# Designing a minibinder against a Streptomyces XRE family regulator

The target was an XRE family transcriptional regulator from Streptomyces.

Target sequence: MRPKYPKHRLVSPDLLKLLMKRTGTGREVSVRDLADIVGVPHQTIGHLTAGTRIDVDGGLAHRIAAAIGVDDAILWIPVQRAGLMLLGAAADDRTTADPQATVA

Starting binder: QKEASESASEKEREERLKDLRKIFLILLKHAKENGKSKEDAFKKIEQLRNNFGEDNFEKVVKEFQ

In silico complex, binder last:
Amino acid sequence: MRPKYPKHRLVSPDLLKLLMKRTGTGREVSVRDLADIVGVPHQTIGHLTAGTRIDVDGGLAHRIAAAIGVDDAILWIPVQRAGLMLLGAAADDRTTADPQATVA
Amino acid sequence: QKEASESASEKEREERLKDLRKIFLILLKHAKENGKSKEDAFKKIEQLRNNFGEDNFEKVVKEFQ
């Protein structure tokens, strides 16, 4: 099974905001517009533009880049390997920690 | 008549140049941080040429060469 680690890391929140303004299609997209296009709450996009969240799963990373009309590699670092290399112990183990809610 | 339209268009042109410069700077920094040459960043930016206009794009490219 695959770990739940973030698959892609945002290059820069400033870059994201610039490309939302000057998209690959040439039309400005707002936080709300982008969120609607990619199918997430607008808070998700807001946190990315604010820099309070920088890691997303690769599917969302791709949908954001596609909505803006740019190549994934301009906005995202594929951290599947970089994240593992950087943290080494980036804990494939975290997926089994707590979902065990045995209330009975 | 046309002068008013050209003034508004020129203002928008300058704003696009400022934004393109910022994008270039971020991509160049990113390329350097990832051990890539400057030419790798220029190749990535080349894909944006049509969106920013050829004149704007060439002006900015000259500034970063």

All structures and outcomes here were computed, not measured.

## p.Lys22Arg, p.Ile26Thr, p.Lys44Tyr

The starting binder served as the template, the best design so far. Its Lys22 touched target Leu18, Ile26 touched target Asp14 and Leu15, and Lys44 touched target Ala73 and Ile74. This variant was predicted to be far less able to bind. Arg22 kept its contact and Tyr44 added target Asp71, but Thr26 lost target Asp14. Smaller, polar threonine may have covered this surface poorly.

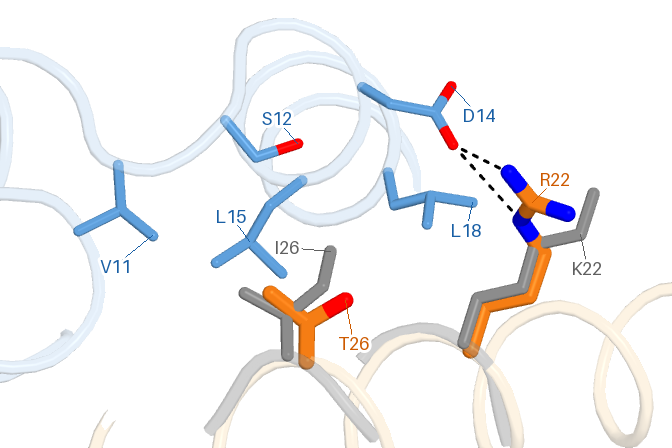
Binder p.Ile26Thr and p.Lys22Arg by target Asp14, Leu15 and Leu18, with old side chains gray, new ones orange and target residues blue. In every panel, a dashed line is a polar contact in that particular model; the text goes by what most predictions agree on, which may be fewer bonds.

## p.Asp19Ile, p.Ile23Trp, p.Phe52Gln

In the first helix, Asp19 formed salt bridges with target Lys21 and Arg22, and Ile23 lay against target Leu15 and Leu18. In the second, Phe52 touched target Arg22. Predicted binding fell sharply. No reliable complex emerged, perhaps because isoleucine could not pair with the positive charges or tryptophan crowded the leucines.

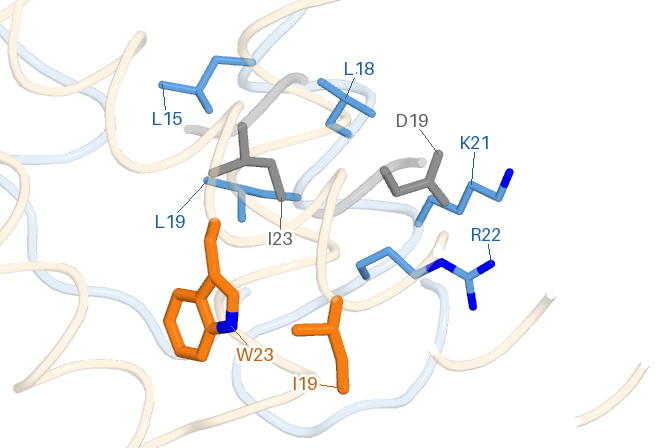
Binder p.Ile23Trp and p.Asp19Ile by target Leu15, Leu18, Lys21 and Arg22.

## p.Asp19Ser, p.Leu27Ile

These edits replaced the salt-bridging Asp19 and Leu27, which touched target Ile74. If tested, the variant would be expected to finish far behind the template. The binder docked differently, with Ser19 against target Asp71 and Ile74, and Ile27 against target Leu15 and Leu18. The acid had probably helped orient the helix.

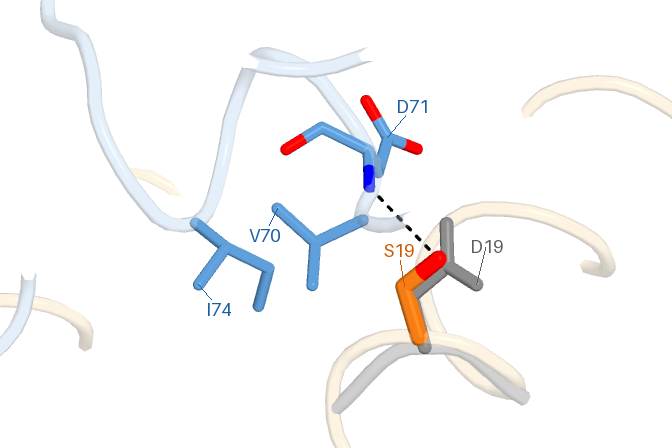
Binder p.Asp19Ser by target Asp71 and Ile74.

## p.Lys44Gln, p.Gln47Arg, p.Phe52Arg

On the second helix, Lys44 met target Ala73 and Ile74, Gln47 grazed target Asp71, and Phe52 met target Arg22. The edits seemed strongly unfavorable to modelled binding. The pose shifted: Gln44 hydrogen-bonded to target Asp71, Arg47 met target Gly69, and Arg52 left target Arg22, possibly through charge repulsion. Binder Ile23 also lost target Leu15.

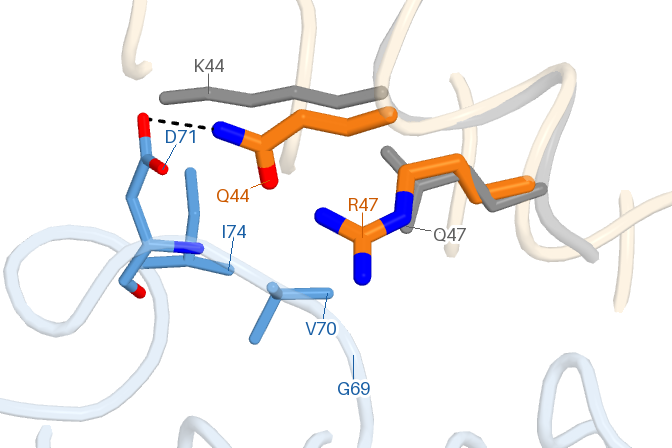
Binder p.Lys44Gln and p.Gln47Arg by target Gly69, Val70, Asp71 and Ile74.

## p.Phe24Met, p.Val61Ile

Neither Phe24 in the first helix nor Val61 in the third touched the target steadily. The variant was predicted to be better able to bind and became the template. The new residues also stayed off the target, so contacts did not explain the gain. Packing within the binder may have improved.

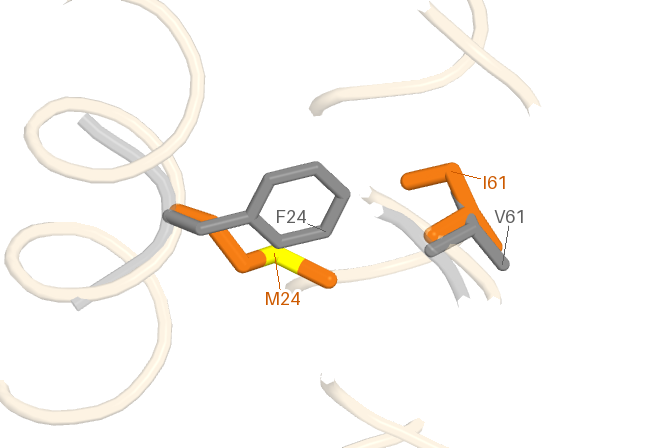
Binder p.Phe24Met and p.Val61Ile, with no target residue close enough to draw.

## p.Lys2Pro, p.Glu3Ala, p.Leu27Tyr

Lys2 and Glu3 lay outside the interface, while Leu27 touched target Ile74. Predicted binding went down, and the edits were dropped. Tyr27 added target Leu15 and a hydrogen bond to the target's Ile74 backbone, but binder Lys44 lost target Ala73 and Ile74. That loss may have offset the new bond.

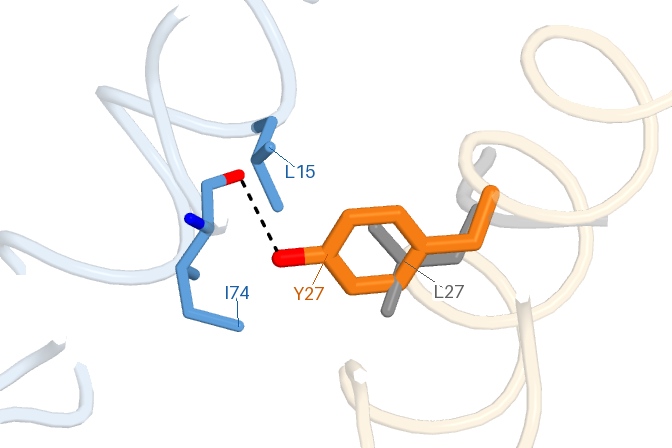
Binder p.Leu27Tyr by target Leu15 and Ile74.

## p.Glu15His, p.Arg16Asn, p.Ile23Arg

Glu15 grazed target Arg22, Arg16 lay against it despite their like charges, and Ile23 covered target Leu15 and Leu18. The variant was expected to trail the template by a wide margin. No dependable pose was found. Placing arginine's charge among leucines, near target Arg22, was a likely cause.

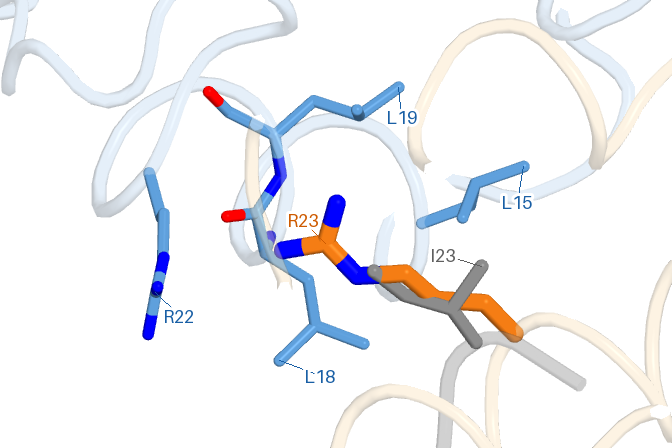
Binder p.Ile23Arg by target Leu15, Leu18, Leu19 and Arg22.

## p.Glu14Arg, p.Leu27Tyr

Glu14 had no steady target partner, and Leu27 rested on target Ile74. The pair appeared unfavorable to predicted binding and was not kept. Tyr27 again reached target Leu15 and the Ile74 backbone, while binder Gln47 lost target Val70 but gained a hydrogen bond to target Asp71. These contacts offered no clear explanation.

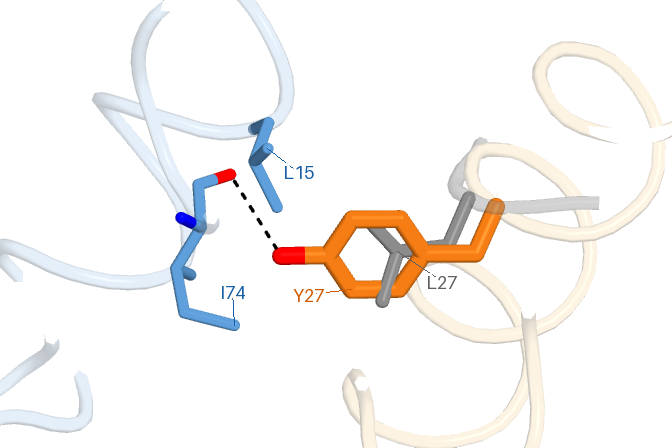
Binder p.Leu27Tyr by target Leu15 and Ile74.

## p.Lys22Glu, p.Ile23Met, p.Glu33Lys

Lys22 touched target Leu18, Ile23 touched target Leu15 and Leu18, and Glu33 had no steady partner. The variant was predicted to be about as able to bind, so the template stayed. Glu22 only brushed target Leu18, while Met23 extended its reach to target Leu19 and Arg22. Flexible, nonpolar methionine apparently fitted the leucine patch.

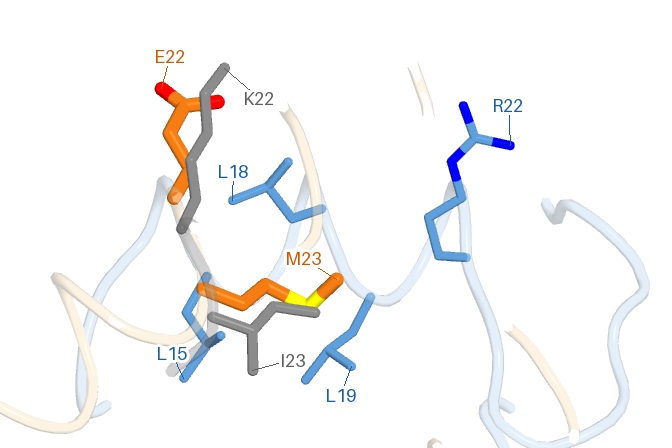
Binder p.Ile23Met and p.Lys22Glu by target Leu15, Leu18, Leu19 and Arg22.

## p.Arg16Lys, p.Leu27His, p.Asn51Ser

Arg16 touched target Arg22, Leu27 touched target Ile74, and Asn51 now hydrogen-bonded to the target's Arg22 backbone. Computed binding declined. His27 bonded to the target's Ile74 backbone, but Lys16 scarcely reached target Arg22, and binder Lys44 lost target Ile74. Ser51, probably too short, lacked asparagine's hydrogen bond.

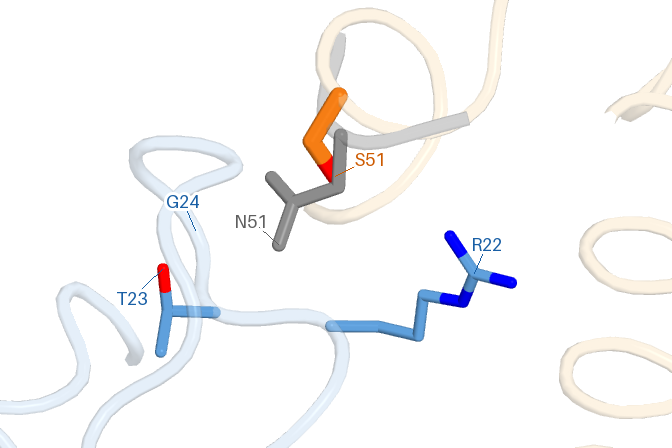
Binder p.Asn51Ser by target Arg22, Thr23 and Gly24.

## p.Glu15Ala, p.Leu27Met, p.Leu48Arg

Glu15 brushed target Arg22, Leu27 met target Ile74, and Leu48 spanned target Leu19 and Ile74. In a test, this variant would be expected to fall behind the template. Ala15 and Met27 kept the old contacts, but Arg48 turned toward the target's Arg22–Gly24 loop, and binder Gln47 lost target Val70 and Asp71. Giving up leucine's nonpolar packing probably outweighed Arg48's new backbone hydrogen bond.

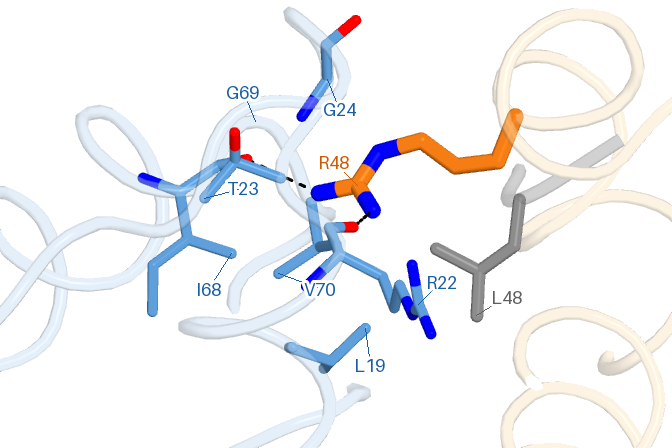
Binder p.Leu48Arg by target Leu19, Arg22, Thr23 and Gly24.

## p.Asp19Ile, p.Lys44Arg, p.Gln47Glu

Asp19 paired with target Lys21 and Arg22, Lys44 touched target Ala73 and Ile74, and Gln47 hydrogen-bonded to the target's Asp71 backbone. The combination looked highly unfavorable to predicted binding. It gave no credible pose. The salt bridges were again impossible, and Glu47 may have repelled target Asp71.

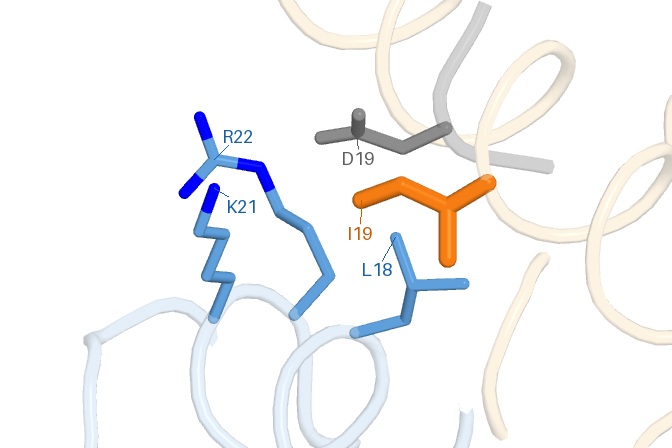
Binder p.Asp19Ile by target Leu18, Lys21 and Arg22.

## p.Leu27Tyr, p.Asn50Lys, p.Phe57Val

Leu27 touched target Ile74, whereas Asn50 in the second helix and Phe57 in the third had no steady partners. The variant was predicted to bind better and became the template. Tyr27 met target Leu15 and bonded to the target's Ile74 backbone, Lys50 grazed target Thr23 and Gly24, and Val57 stayed clear. Binder Ile23 gained target Leu19, while Gln47 lost its backbone hydrogen bond. Since tyrosine had also appeared in poorer variants, any benefit from it probably depended on the accompanying edits.

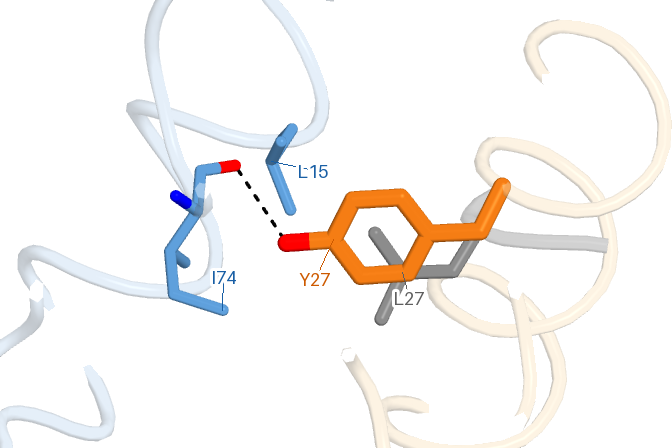
Binder p.Leu27Tyr by target Leu15 and Ile74.

## p.Lys2Pro, p.Ser5Ala, p.Asn56Asp

Lys2 and Ser5 in the first helix and Asn56 in the third made no steady target contact. Predicted binding went up, making this the new template. The replacements also lay outside the interface, so contacts gave no reason. Proline and aspartate often suit helix starts, and alanine favors helices, so the fold may have been steadier.

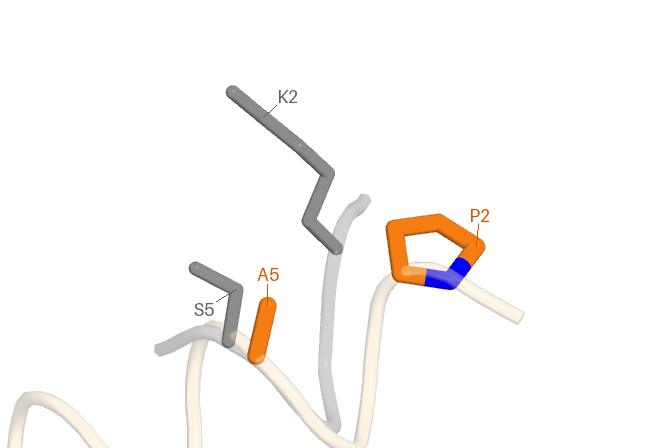
Binder p.Lys2Pro and p.Ser5Ala, with no target residue close enough to draw.

## p.Ile26Thr, p.Tyr27Ala, p.Gln47Glu

Ile26 covered target Ser12, Asp14 and Leu15, Tyr27 engaged target Leu15 and Ile74, and Gln47 touched target Ile74. The variant was expected to land well behind the template. Its placement on the target was unresolved. Shrinking neighboring side chains probably uncovered target Leu15, although Glu47 could also have contributed.

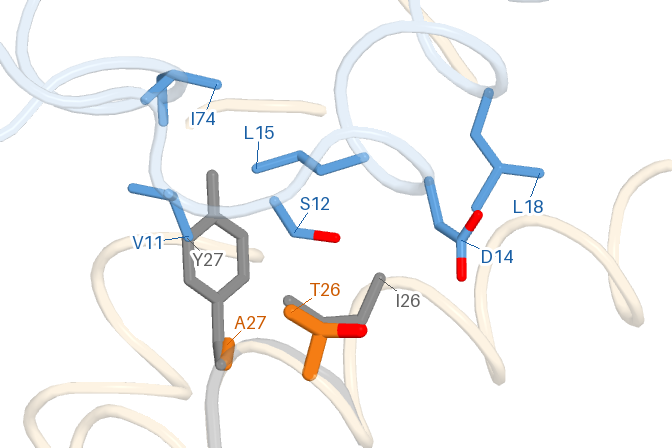
Binder p.Ile26Thr and p.Tyr27Ala by target Ser12, Asp14, Leu15 and Ile74.

## p.Gln1Asn, p.Glu3Ala

Gln1 and Glu3, at the binder's N-terminus, lacked steady target contacts. The edits seemed inconsequential for predicted binding and were not kept. Both positions remained outside the interface, and easing the like-charge encounter between binder Arg16 and target Arg22 brought no evident benefit.

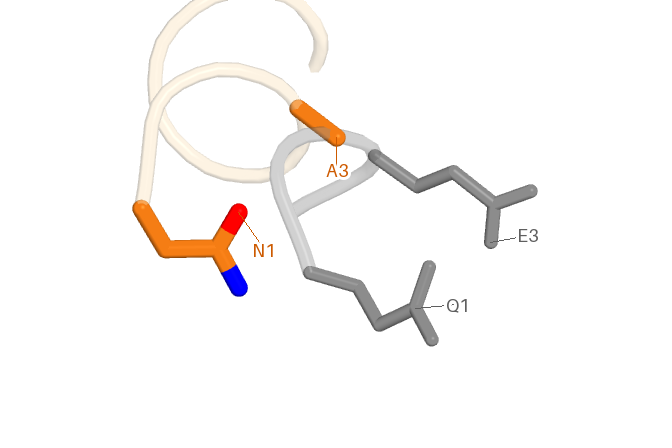
Binder p.Gln1Asn and p.Glu3Ala, with no target residue close enough to draw.

## p.Glu15Asp, p.Arg16Trp, p.Asp19Asn

Glu15 grazed target Arg22, Arg16 rested on it, and Asp19 paired with target Lys21 and Arg22. The variant was predicted to be much less able to bind. Asp15 lost contact, Trp16 lay against target Lys21 and Arg22, and Asn19 kept only target Leu18. Binder Leu48 also lost target Ile74. Asparagine preserved aspartate's shape without its charge, suggesting that the salt bridges mattered.

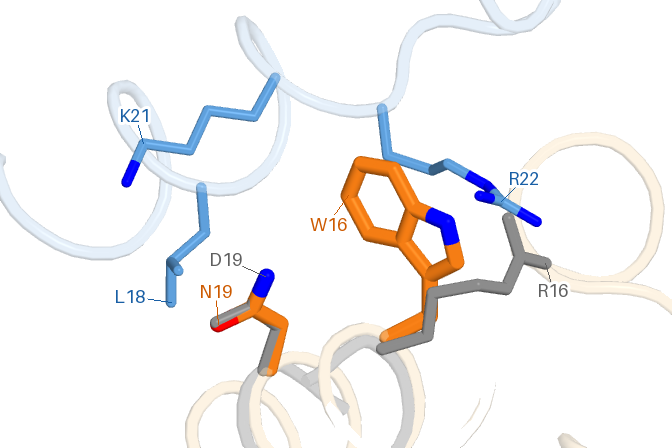
Binder p.Asp19Asn and p.Arg16Trp by target Leu18, Lys21 and Arg22.

## The final design and what the target wants

The best design carried p.Lys2Pro, p.Ser5Ala, p.Phe24Met, p.Leu27Tyr, p.Asn50Lys, p.Asn56Asp, p.Phe57Val and p.Val61Ile. It had a confidently modelled interface and was predicted to bind far better than the start.

Final binder: QPEAAESASEKEREERLKDLRKIMLIYLKHAKENGKSKEDAFKKIEQLRKNFGEDDVEKVIKEFQ

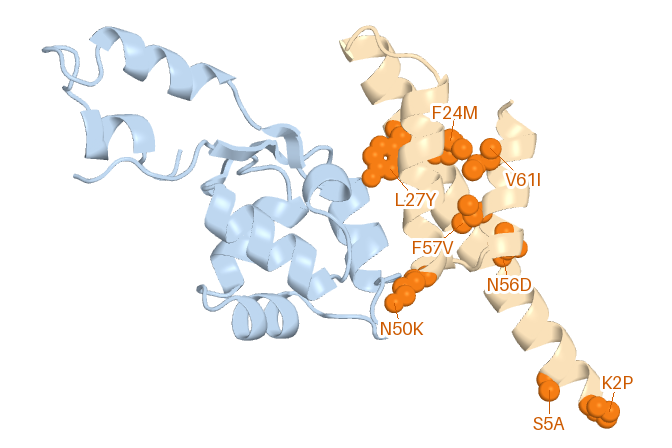
The final complex, with the target pale blue, the binder pale orange and side chains that differ from the start as orange spheres.

Edits always came in groups, so lessons about single positions remained inferences. The predictions favored an acid at binder position 19, facing target Lys21 and Arg22; every variant without it fared far worse. They also favored medium-sized nonpolar side chains over target Leu15, Leu18, Leu19 and Ile74: isoleucine or methionine at binder position 23, isoleucine at 26 and leucine at 48.

Around that core, the favored design used Tyr27, Lys44 and Asn51 to hydrogen-bond to the target backbone, with Phe52 against target Arg22. Tyrosine's value appeared to depend on context, and most retained edits lay outside the interface.

The predictions disfavored variants with arginine at binder position 23, 48 or 52, tryptophan at 23, threonine at 26 or glutamate at 47. New hydrogen bonds did not appear to compensate for lost charge pairing or nonpolar packing.